# Substitutions in a minibinder for a Trypanozoon PIN domain-containing protein

Target, a PIN domain-containing protein from Trypanozoon: MLNITRLRNLPEDLFEVDRRQKNGSNQSGKGWPQHKELIFDFTSLVRAYNQNKFEHLTDTFNNNRILISELVLHQLDEKNKVVRSTDAANAQEDDFHPVRLRDLINFLVTNMTESWLEFQRKGTQEDKQFTQLRCLNENVETPLRLISYALYKKRQGKDVLLVTSDSGLKCEAGLNSIDSQSIENIG

Starting binder: VRFRRFMSLAERLLRRKRRGRDEDDRTDVNYDLLMLFLDFLDDYDSDDDRDDRRRVFDLLRRFRRR

Co-folded model of the target and the binder:
Amino acid sequence: MLNITRLRNLPEDLFEVDRRQKNGSNQSGKGWPQHKELIFDFTSLVRAYNQNKFEHLTDTFNNNRILISELVLHQLDEKNKVVRSTDAANAQEDDFHPVRLRDLINFLVTNMTESWLEFQRKGTQEDKQFTQLRCLNENVETPLRLISYALYKKRQGKDVLLVTSDSGLKCEAGLNSIDSQSIENIG
Amino acid sequence: VRFRRFMSLAERLLRRKRRGRDEDDRTDVNYDLLMLFLDFLDDYDSDDDRDDRRRVFDLLRRFRRR
């Protein structure tokens, strides 16, 4: 029944996005983004890792950069601690088990000096106007910090793709001219 | 001065990682190392800090071999 943990950690809206996008088969073989700065929300990062998509995204041909936001790194630590407080004595072999979150953390650390992996510096690399207008309203939007990071990178002349299946975040990204895509439509 | 403090903390984390007995302990150390690395980057602009960055990367490569 670790499939229940898997479903809990895997966003169900990702499956709904798949049904909406009927070109997945033709795009998965040739649908890798190329030379993009990829910003992931938490759920998409976990799914990309579990589906082994990083090795294709970062290969020499596709040459994407993986950007880990301060928000998502914090979410990863908090989620790992929450799932770890469940009895981990049987923690093994399931995709959404605490072992999987631990593996992702360790993967990020193992690769933290690689040229294809970048971490948002604490309290920096954000669009300050967007953050003040949209992100400091505390009851509202921690996820909107991803758009602030994307806007910062876009102003540096980077070709940014926000990877998310959250329709609200996709809508907000579009309002700010940030391209977005669901992880299921990548690769 | 701040570089030396970073290196001292990183070396203590490396020793903790070697002594860690379970995967949760090692992951906690790895996360702490990542946070220490990000604090280092916040304190040093990438343009000014080439020698310090190289030394940090050399230490982190030793972590990867462990």

All structures and binding effects described here were computed, not measured in a laboratory.

## Design 1: Tyr31 to Trp and Leu41 to Tyr

In the binder's second helix, Tyr31 rested against target Leu73 and Asp77, while Leu41 grazed target Arg121. Once both substitutions were made, the predicted interaction was about as strong as before. Trp31 added target Leu76, Ile105 and a hydrogen bond to Asp77, and Tyr41 leaned on Arg121. Binder Leu34 lost target Leu73, perhaps offsetting these gains. Neither substitution was kept.

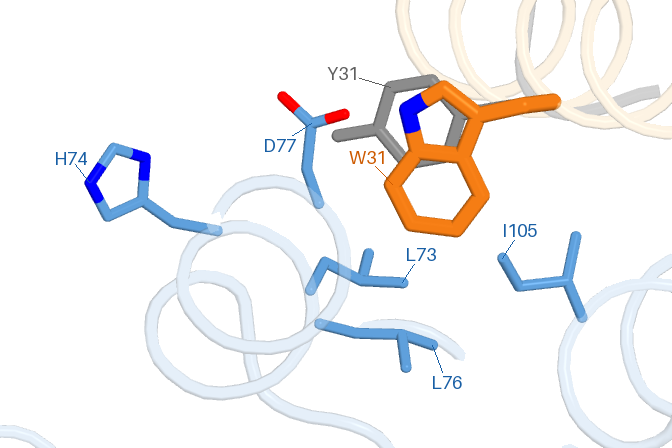
Tyr31 to Trp near Leu73, Asp77 and Ile105, with the old side chain gray, the new one orange and target residues blue. These views use one predicted model apiece and draw its polar contacts as dashes; the discussion ignores those that don't recur across predictions.

## Design 2: Asp24 to Glu

Binder Asp24 lay against target Arg84 and formed a salt bridge with Arg102. Owing to this substitution, the modelled complex weakened, and Asp stayed. No reliable pose emerged. Since the charge was unchanged, the extra length was the likely problem.

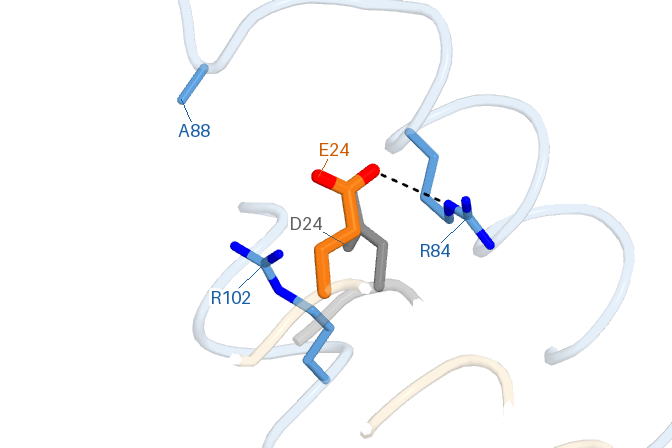
Asp24 to Glu beside target Arg84 and Arg102.

## Design 3: Leu38 to Arg

Binder Leu38 contacted target Phe119. With Arg there, predicted affinity came out essentially level, and Leu was retained. Arg38 touched both Phe119 and Lys122, its aliphatic stem plausibly standing in for leucine.

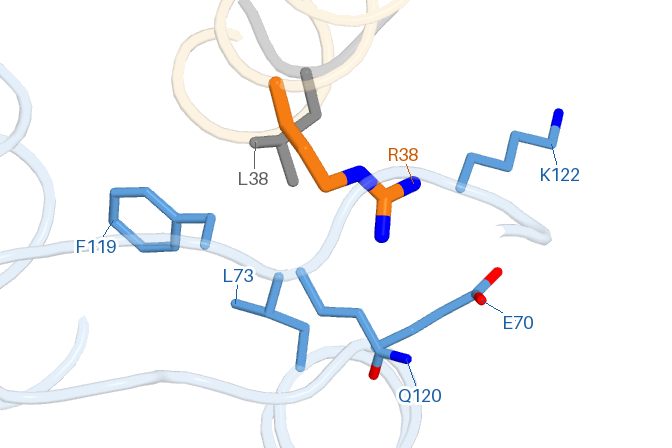
Leu38 to Arg near target Phe119 and Lys122.

## Design 4: Asp42 to Glu

Binder Asp42 touched target Arg121 and Lys122, hydrogen-bonding to the latter's backbone. The Glu variant was expected to bind about as avidly as the working design and was not adopted. Glu42 only brushed Lys122, suggesting that the aspartate's contacts contributed little.

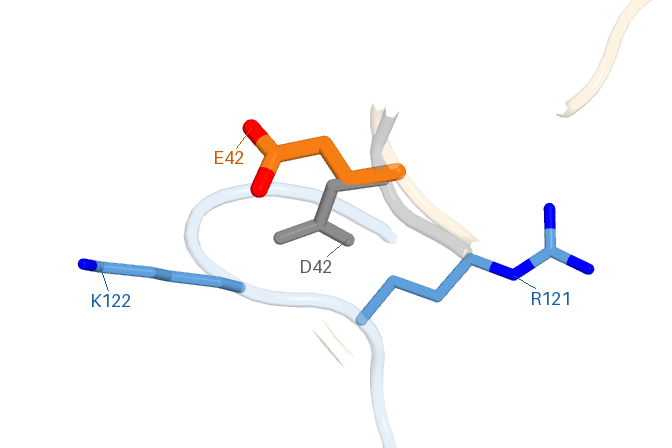
Asp42 to Glu beside target Arg121 and Lys122.

## Design 5: Phe37 to Gln

Binder Phe37 sat against target Met112. Modeling suggested that the binder gained affinity with Gln, and this became the working design. Gln37 still touched Met112, and binder Thr27 settled against target Asn106, but several contacts near the binder's C-terminus disappeared. The contacts did not clearly explain the gain.

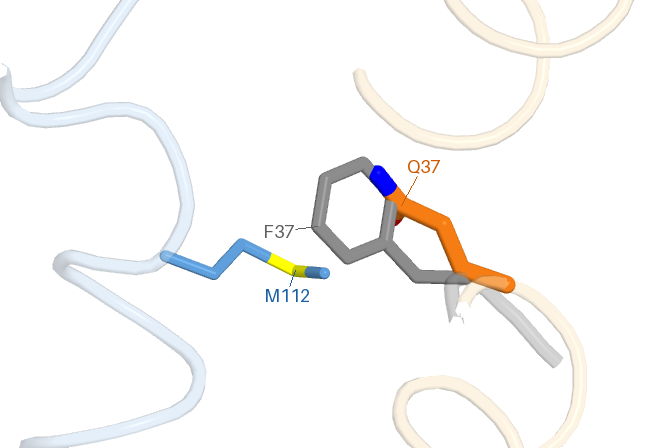
Phe37 to Gln against target Met112.

## Design 6: Asp24 to Gln and Asn30 to Val

Binder Asp24 engaged target Arg84 and Arg102, while Asn30 hydrogen-bonded to target Asn106 and touched Val109. Once both were replaced, the predicted interaction was severely undermined, and the pair was discarded. The binder could not be placed with confidence. Gln shares Glu's length and Val cannot form the side-chain hydrogen bond, so either could have been responsible.

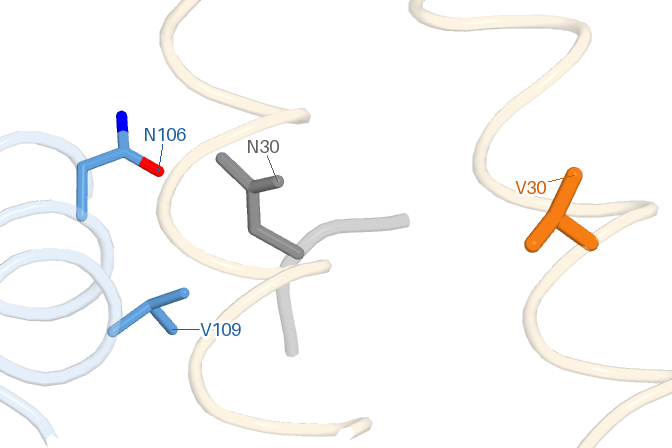
Asn30 to Val near target Asn106 and Val109, with the variant laid onto the earlier design's pose.

## Design 7: Asn30 to Ala

Here binder Asn30, the partner of target Asn106 and Val109, was changed alone. Owing to the substitution, the computed complex weakened, so Asn remained. The pose was uncertain, but this version of the binder may have relied on the hydrogen bond to Asn106.

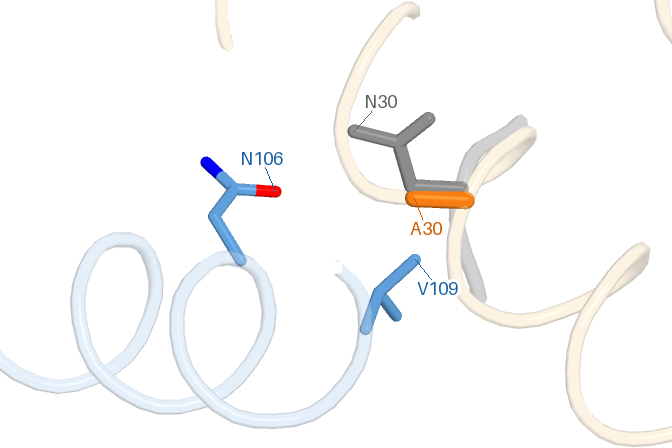
Asn30 to Ala near target Asn106 and Val109.

## Design 8: Asp42 to Ser and Val56 to Phe

Binder Asp42 now only skimmed target Arg121, Lys122 and Thr124, and Val56, in the third helix, had no steady target contact. Predicted affinity went up, and both substitutions entered the working design. Ser42 stayed at the fringe near Arg121 and Lys122, and Phe56 made no lasting contact. The interface offered no explanation, and neither substitution could be credited alone.

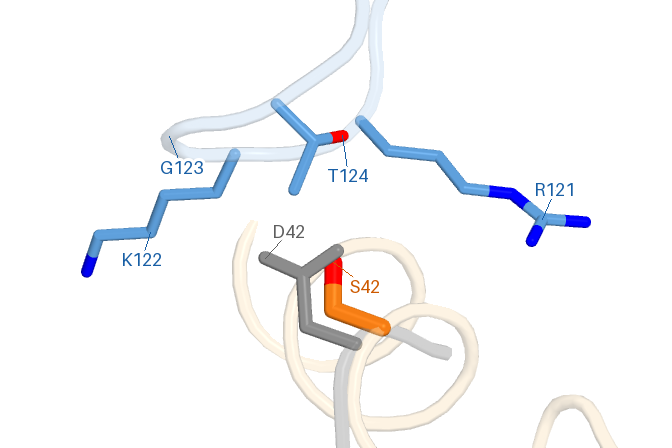
Asp42 to Ser near target Arg121, Lys122 and Thr124.

## Design 9: Asp24 to Asn

Binder Asp24 still touched target Arg84 and paired with Arg102. The Asn variant was expected to bind about as avidly as the working design, which stayed unchanged. Asn24 kept Arg84 and replaced the salt bridge with a hydrogen bond to Arg102. Length therefore seemed more important than charge here.

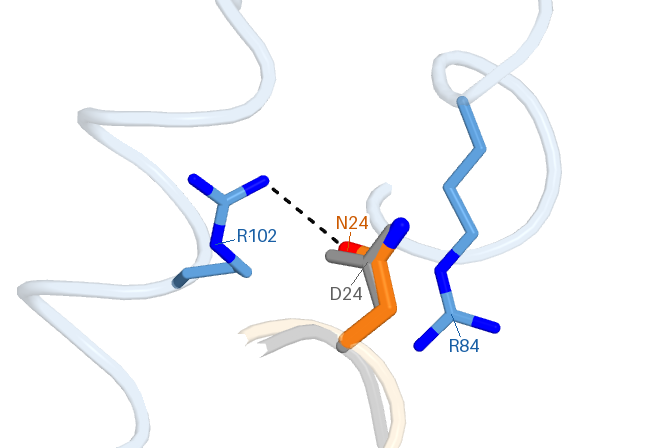
Asp24 to Asn beside target Arg84 and Arg102.

## Design 10: Asp24 to Asn and Thr27 to Val

Binder Asp24 faced the same two arginines, and Thr27 touched target Arg102, Ile105 and Asn106, hydrogen-bonding to the last. Modeling suggested that the binder gained affinity, and both substitutions were carried forward. Asn24 behaved as before, Val27 contacted Arg102 and Ile105, and binder Met35 met target Leu73. Because Asn24 alone had been neutral, Val27 probably supplied the gain, with a methyl suiting Ile105 and the arginine's stem better than a hydroxyl.

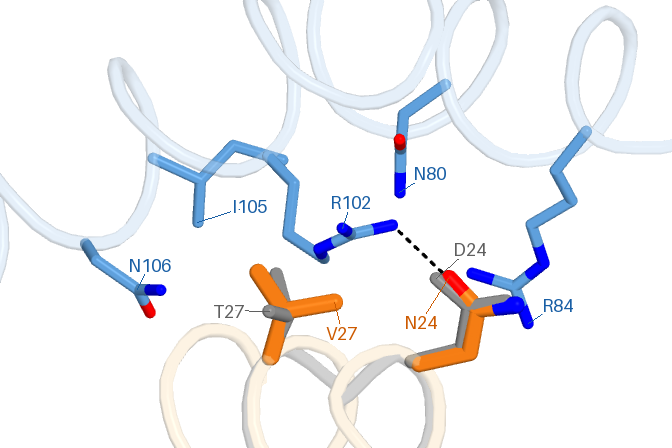
Thr27 to Val and Asp24 to Asn near target Arg84, Arg102, Ile105 and Asn106.

## Design 11: Ser46 to Asp and Arg53 to Lys

Neither Ser46, in a binder loop, nor Arg53, in the third helix, held any steady target contact. Once they were substituted, the predicted interaction was undermined, and the pair was dropped. The new residues also stayed off the target, so the contacts left the loss unexplained.

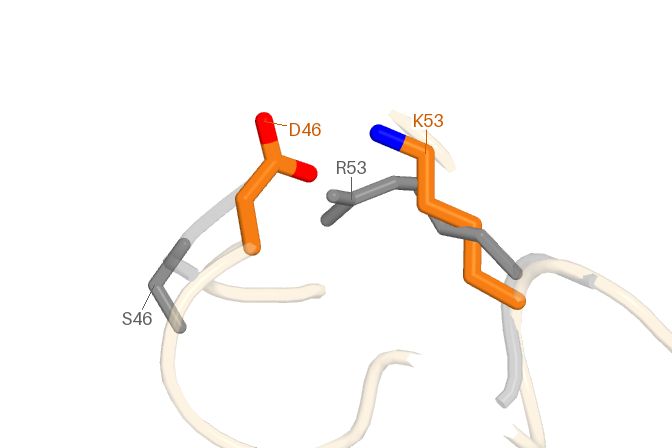
Ser46 to Asp and Arg53 to Lys, with no target residue close enough to draw.

## Design 12: Glu23 to Arg and Leu34 to Arg

Binder Glu23 lay against target Arg102, and Leu34 nestled among target Leu73, Val109, Met112 and Phe119. Owing to these substitutions, the modelled complex weakened sharply, and neither was kept. No dependable pose was found. Arg23 may have repelled Arg102, and Arg34 may have forced charge into a hydrophobic patch, but their effects were not separated.

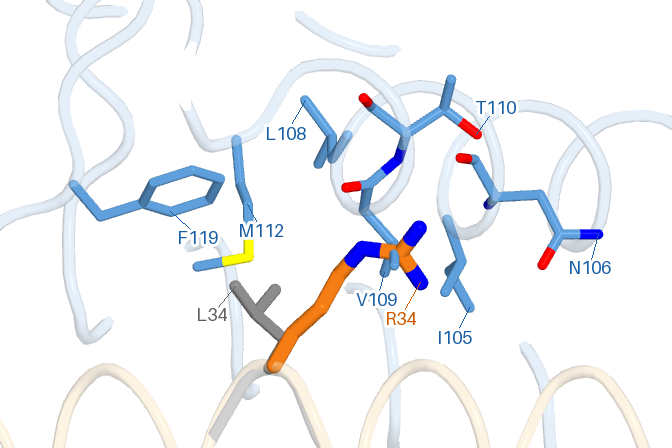
Leu34 to Arg near target Val109, Met112 and Phe119, with the variant laid onto the earlier design's pose.

## Design 13: Leu41 to Asp

Binder Leu41 made only glancing contact with target Arg121. With Asp there, predicted affinity fell steeply, and Leu stayed. The binder's placement became uncertain. So marginal a contact hardly explained the drop, though aspartate, a poor helix former, might have disturbed the binder's fold.

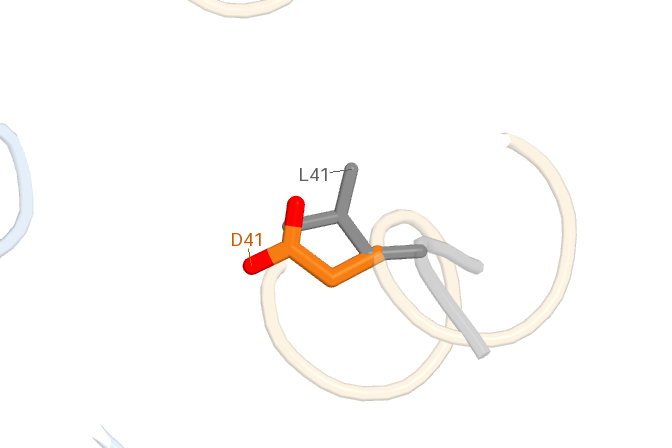
Leu41 to Asp, with no target residue close enough to draw.

## Design 14: Leu34 to Ile and Leu38 to Ile

Binder Leu34 contacted target Leu73, Val109, Met112 and Phe119, and Leu38 shared Phe119. The doubly substituted binder was expected to bind more avidly than the working design and replaced it. Ile34 exchanged Met112 for Leu108, and Ile38 added Lys122. Binder Gln37 gained a hydrogen bond to the target's Met112 backbone, while binder Leu41 and Phe57 settled against Arg121 and Thr113, respectively. Together, the isoleucines apparently seated the helix better while staying hydrophobic.

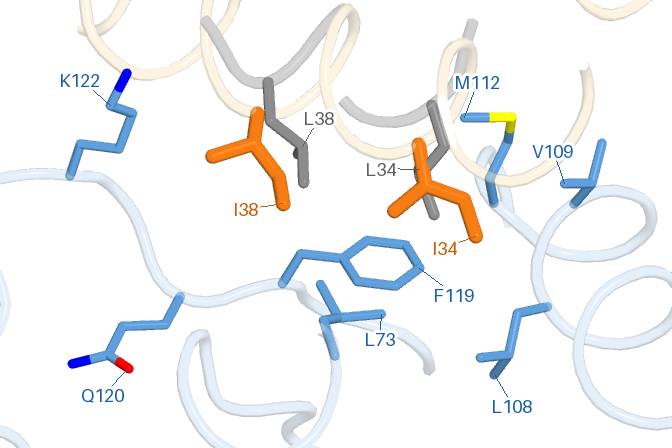
Leu34 to Ile and Leu38 to Ile near target Leu73, Leu108, Val109, Phe119 and Lys122.

## Design 15: Leu33 to Tyr and Leu41 to Val

Binder Leu33 brushed target Val109 and Met112, and Leu41 rested on target Arg121. Modeling suggested that the binder lost affinity, so both leucines remained. Tyr33 contacted Met112 and Val41 kept Arg121, but binder Phe57 and Arg61 lost target Thr113. Despite new contacts elsewhere, a shift of the third helix may have been costly.

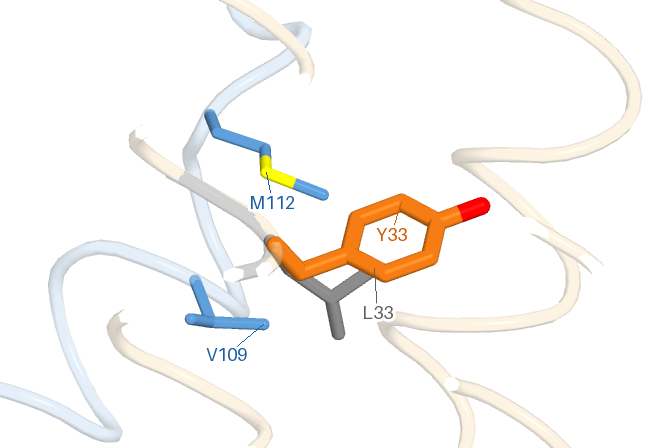
Leu33 to Tyr near target Val109 and Met112.

## Design 16: Asn24 to Asp and Val27 to Ala

Binder Asn24 touched target Arg84, and Val27 touched target Arg102 and Ile105. Once both were substituted, the predicted interaction was roughly preserved, and the working design stood. Asp24 formed salt bridges with both arginines, and binder Lys17 hydrogen-bonded to target Asn106. These gains may have balanced Ala27's loss of contact with Ile105.

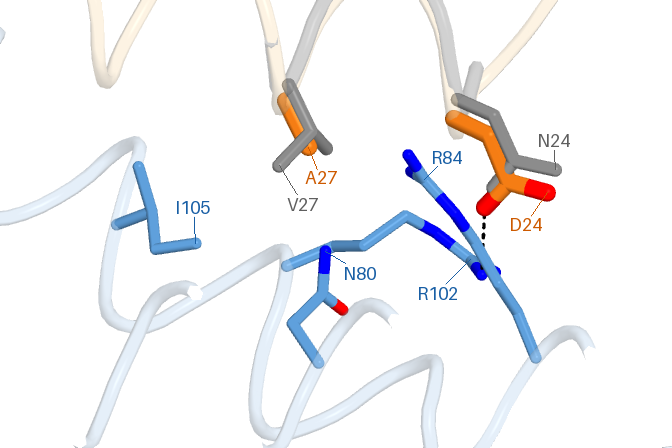
Val27 to Ala and Asn24 to Asp near target Arg84, Arg102 and Ile105.

## Design 17: Asn30 to Ala

Binder Asn30 still hydrogen-bonded to target Asn106 and touched Val109. Owing to the substitution, the modelled complex strengthened, and Ala was adopted. Ala30 kept Val109, which binder Leu33 now also pressed against, and binder Glu23 formed a salt bridge with target Arg102. The same substitution had been unfavorable in Design 7. Intervening changes, perhaps Val27 and the isoleucines, may have made the hydrogen bond dispensable and let a small residue fit better.

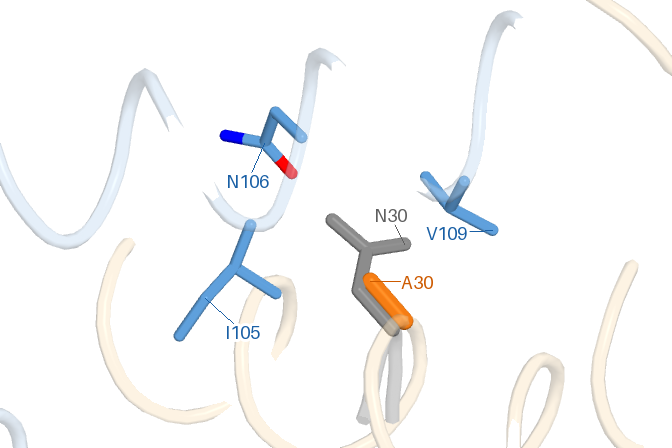
Asn30 to Ala near target Ile105, Asn106 and Val109.

## The final design

Design 17 was the best overall, predicted to bind far better than the starting binder, with a confidently modelled interface. It carried Asn24, Val27, Ala30, Ile34, Gln37, Ile38, Ser42 and Phe56.

Final binder: VRFRRFMSLAERLLRRKRRGRDENDRVDVAYDLIMLQIDFLSDYDSDDDRDDRRRFFDLLRRFRRR

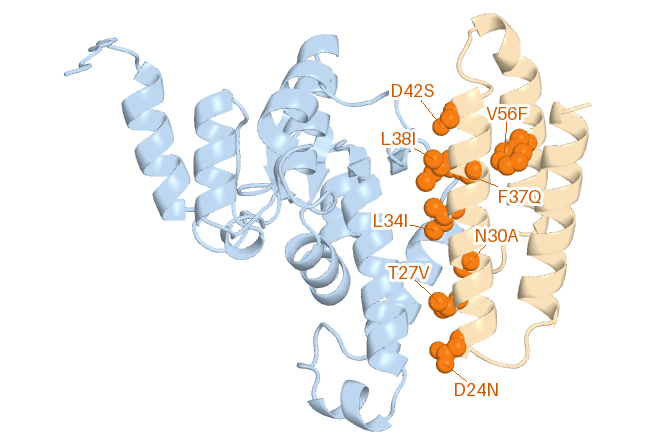
The final complex, with the target pale blue, the binder pale orange and side chains differing from the start shown as orange spheres.

## What this target wants from a binder

The predictions favored a second helix with a hydrophobic center. Binder Ile34 and Ile38 covered target Leu73, Leu108, Val109 and Phe119, flanked by binder Val27 on Ile105, Tyr31 on Leu73 and Gln37 on Met112. Alanine suited binder position 30 only after other changes.

Polar residues served the edges. Target Arg84 and Arg102 were met by a short Asn or Asp at binder position 24 and by acidic Glu23 and Asp28, while binder Asp39 and Ser42 engaged target Lys122. The binder's third helix rested on target Met112 and Thr113.

The predictions disfavored Glu at binder position 24 and Asp at 41. They also disfavored four pairs whose members were not tested separately: Gln24 with Val30, Arg23 with Arg34, Tyr33 with Val41, and Asp46 with Lys53.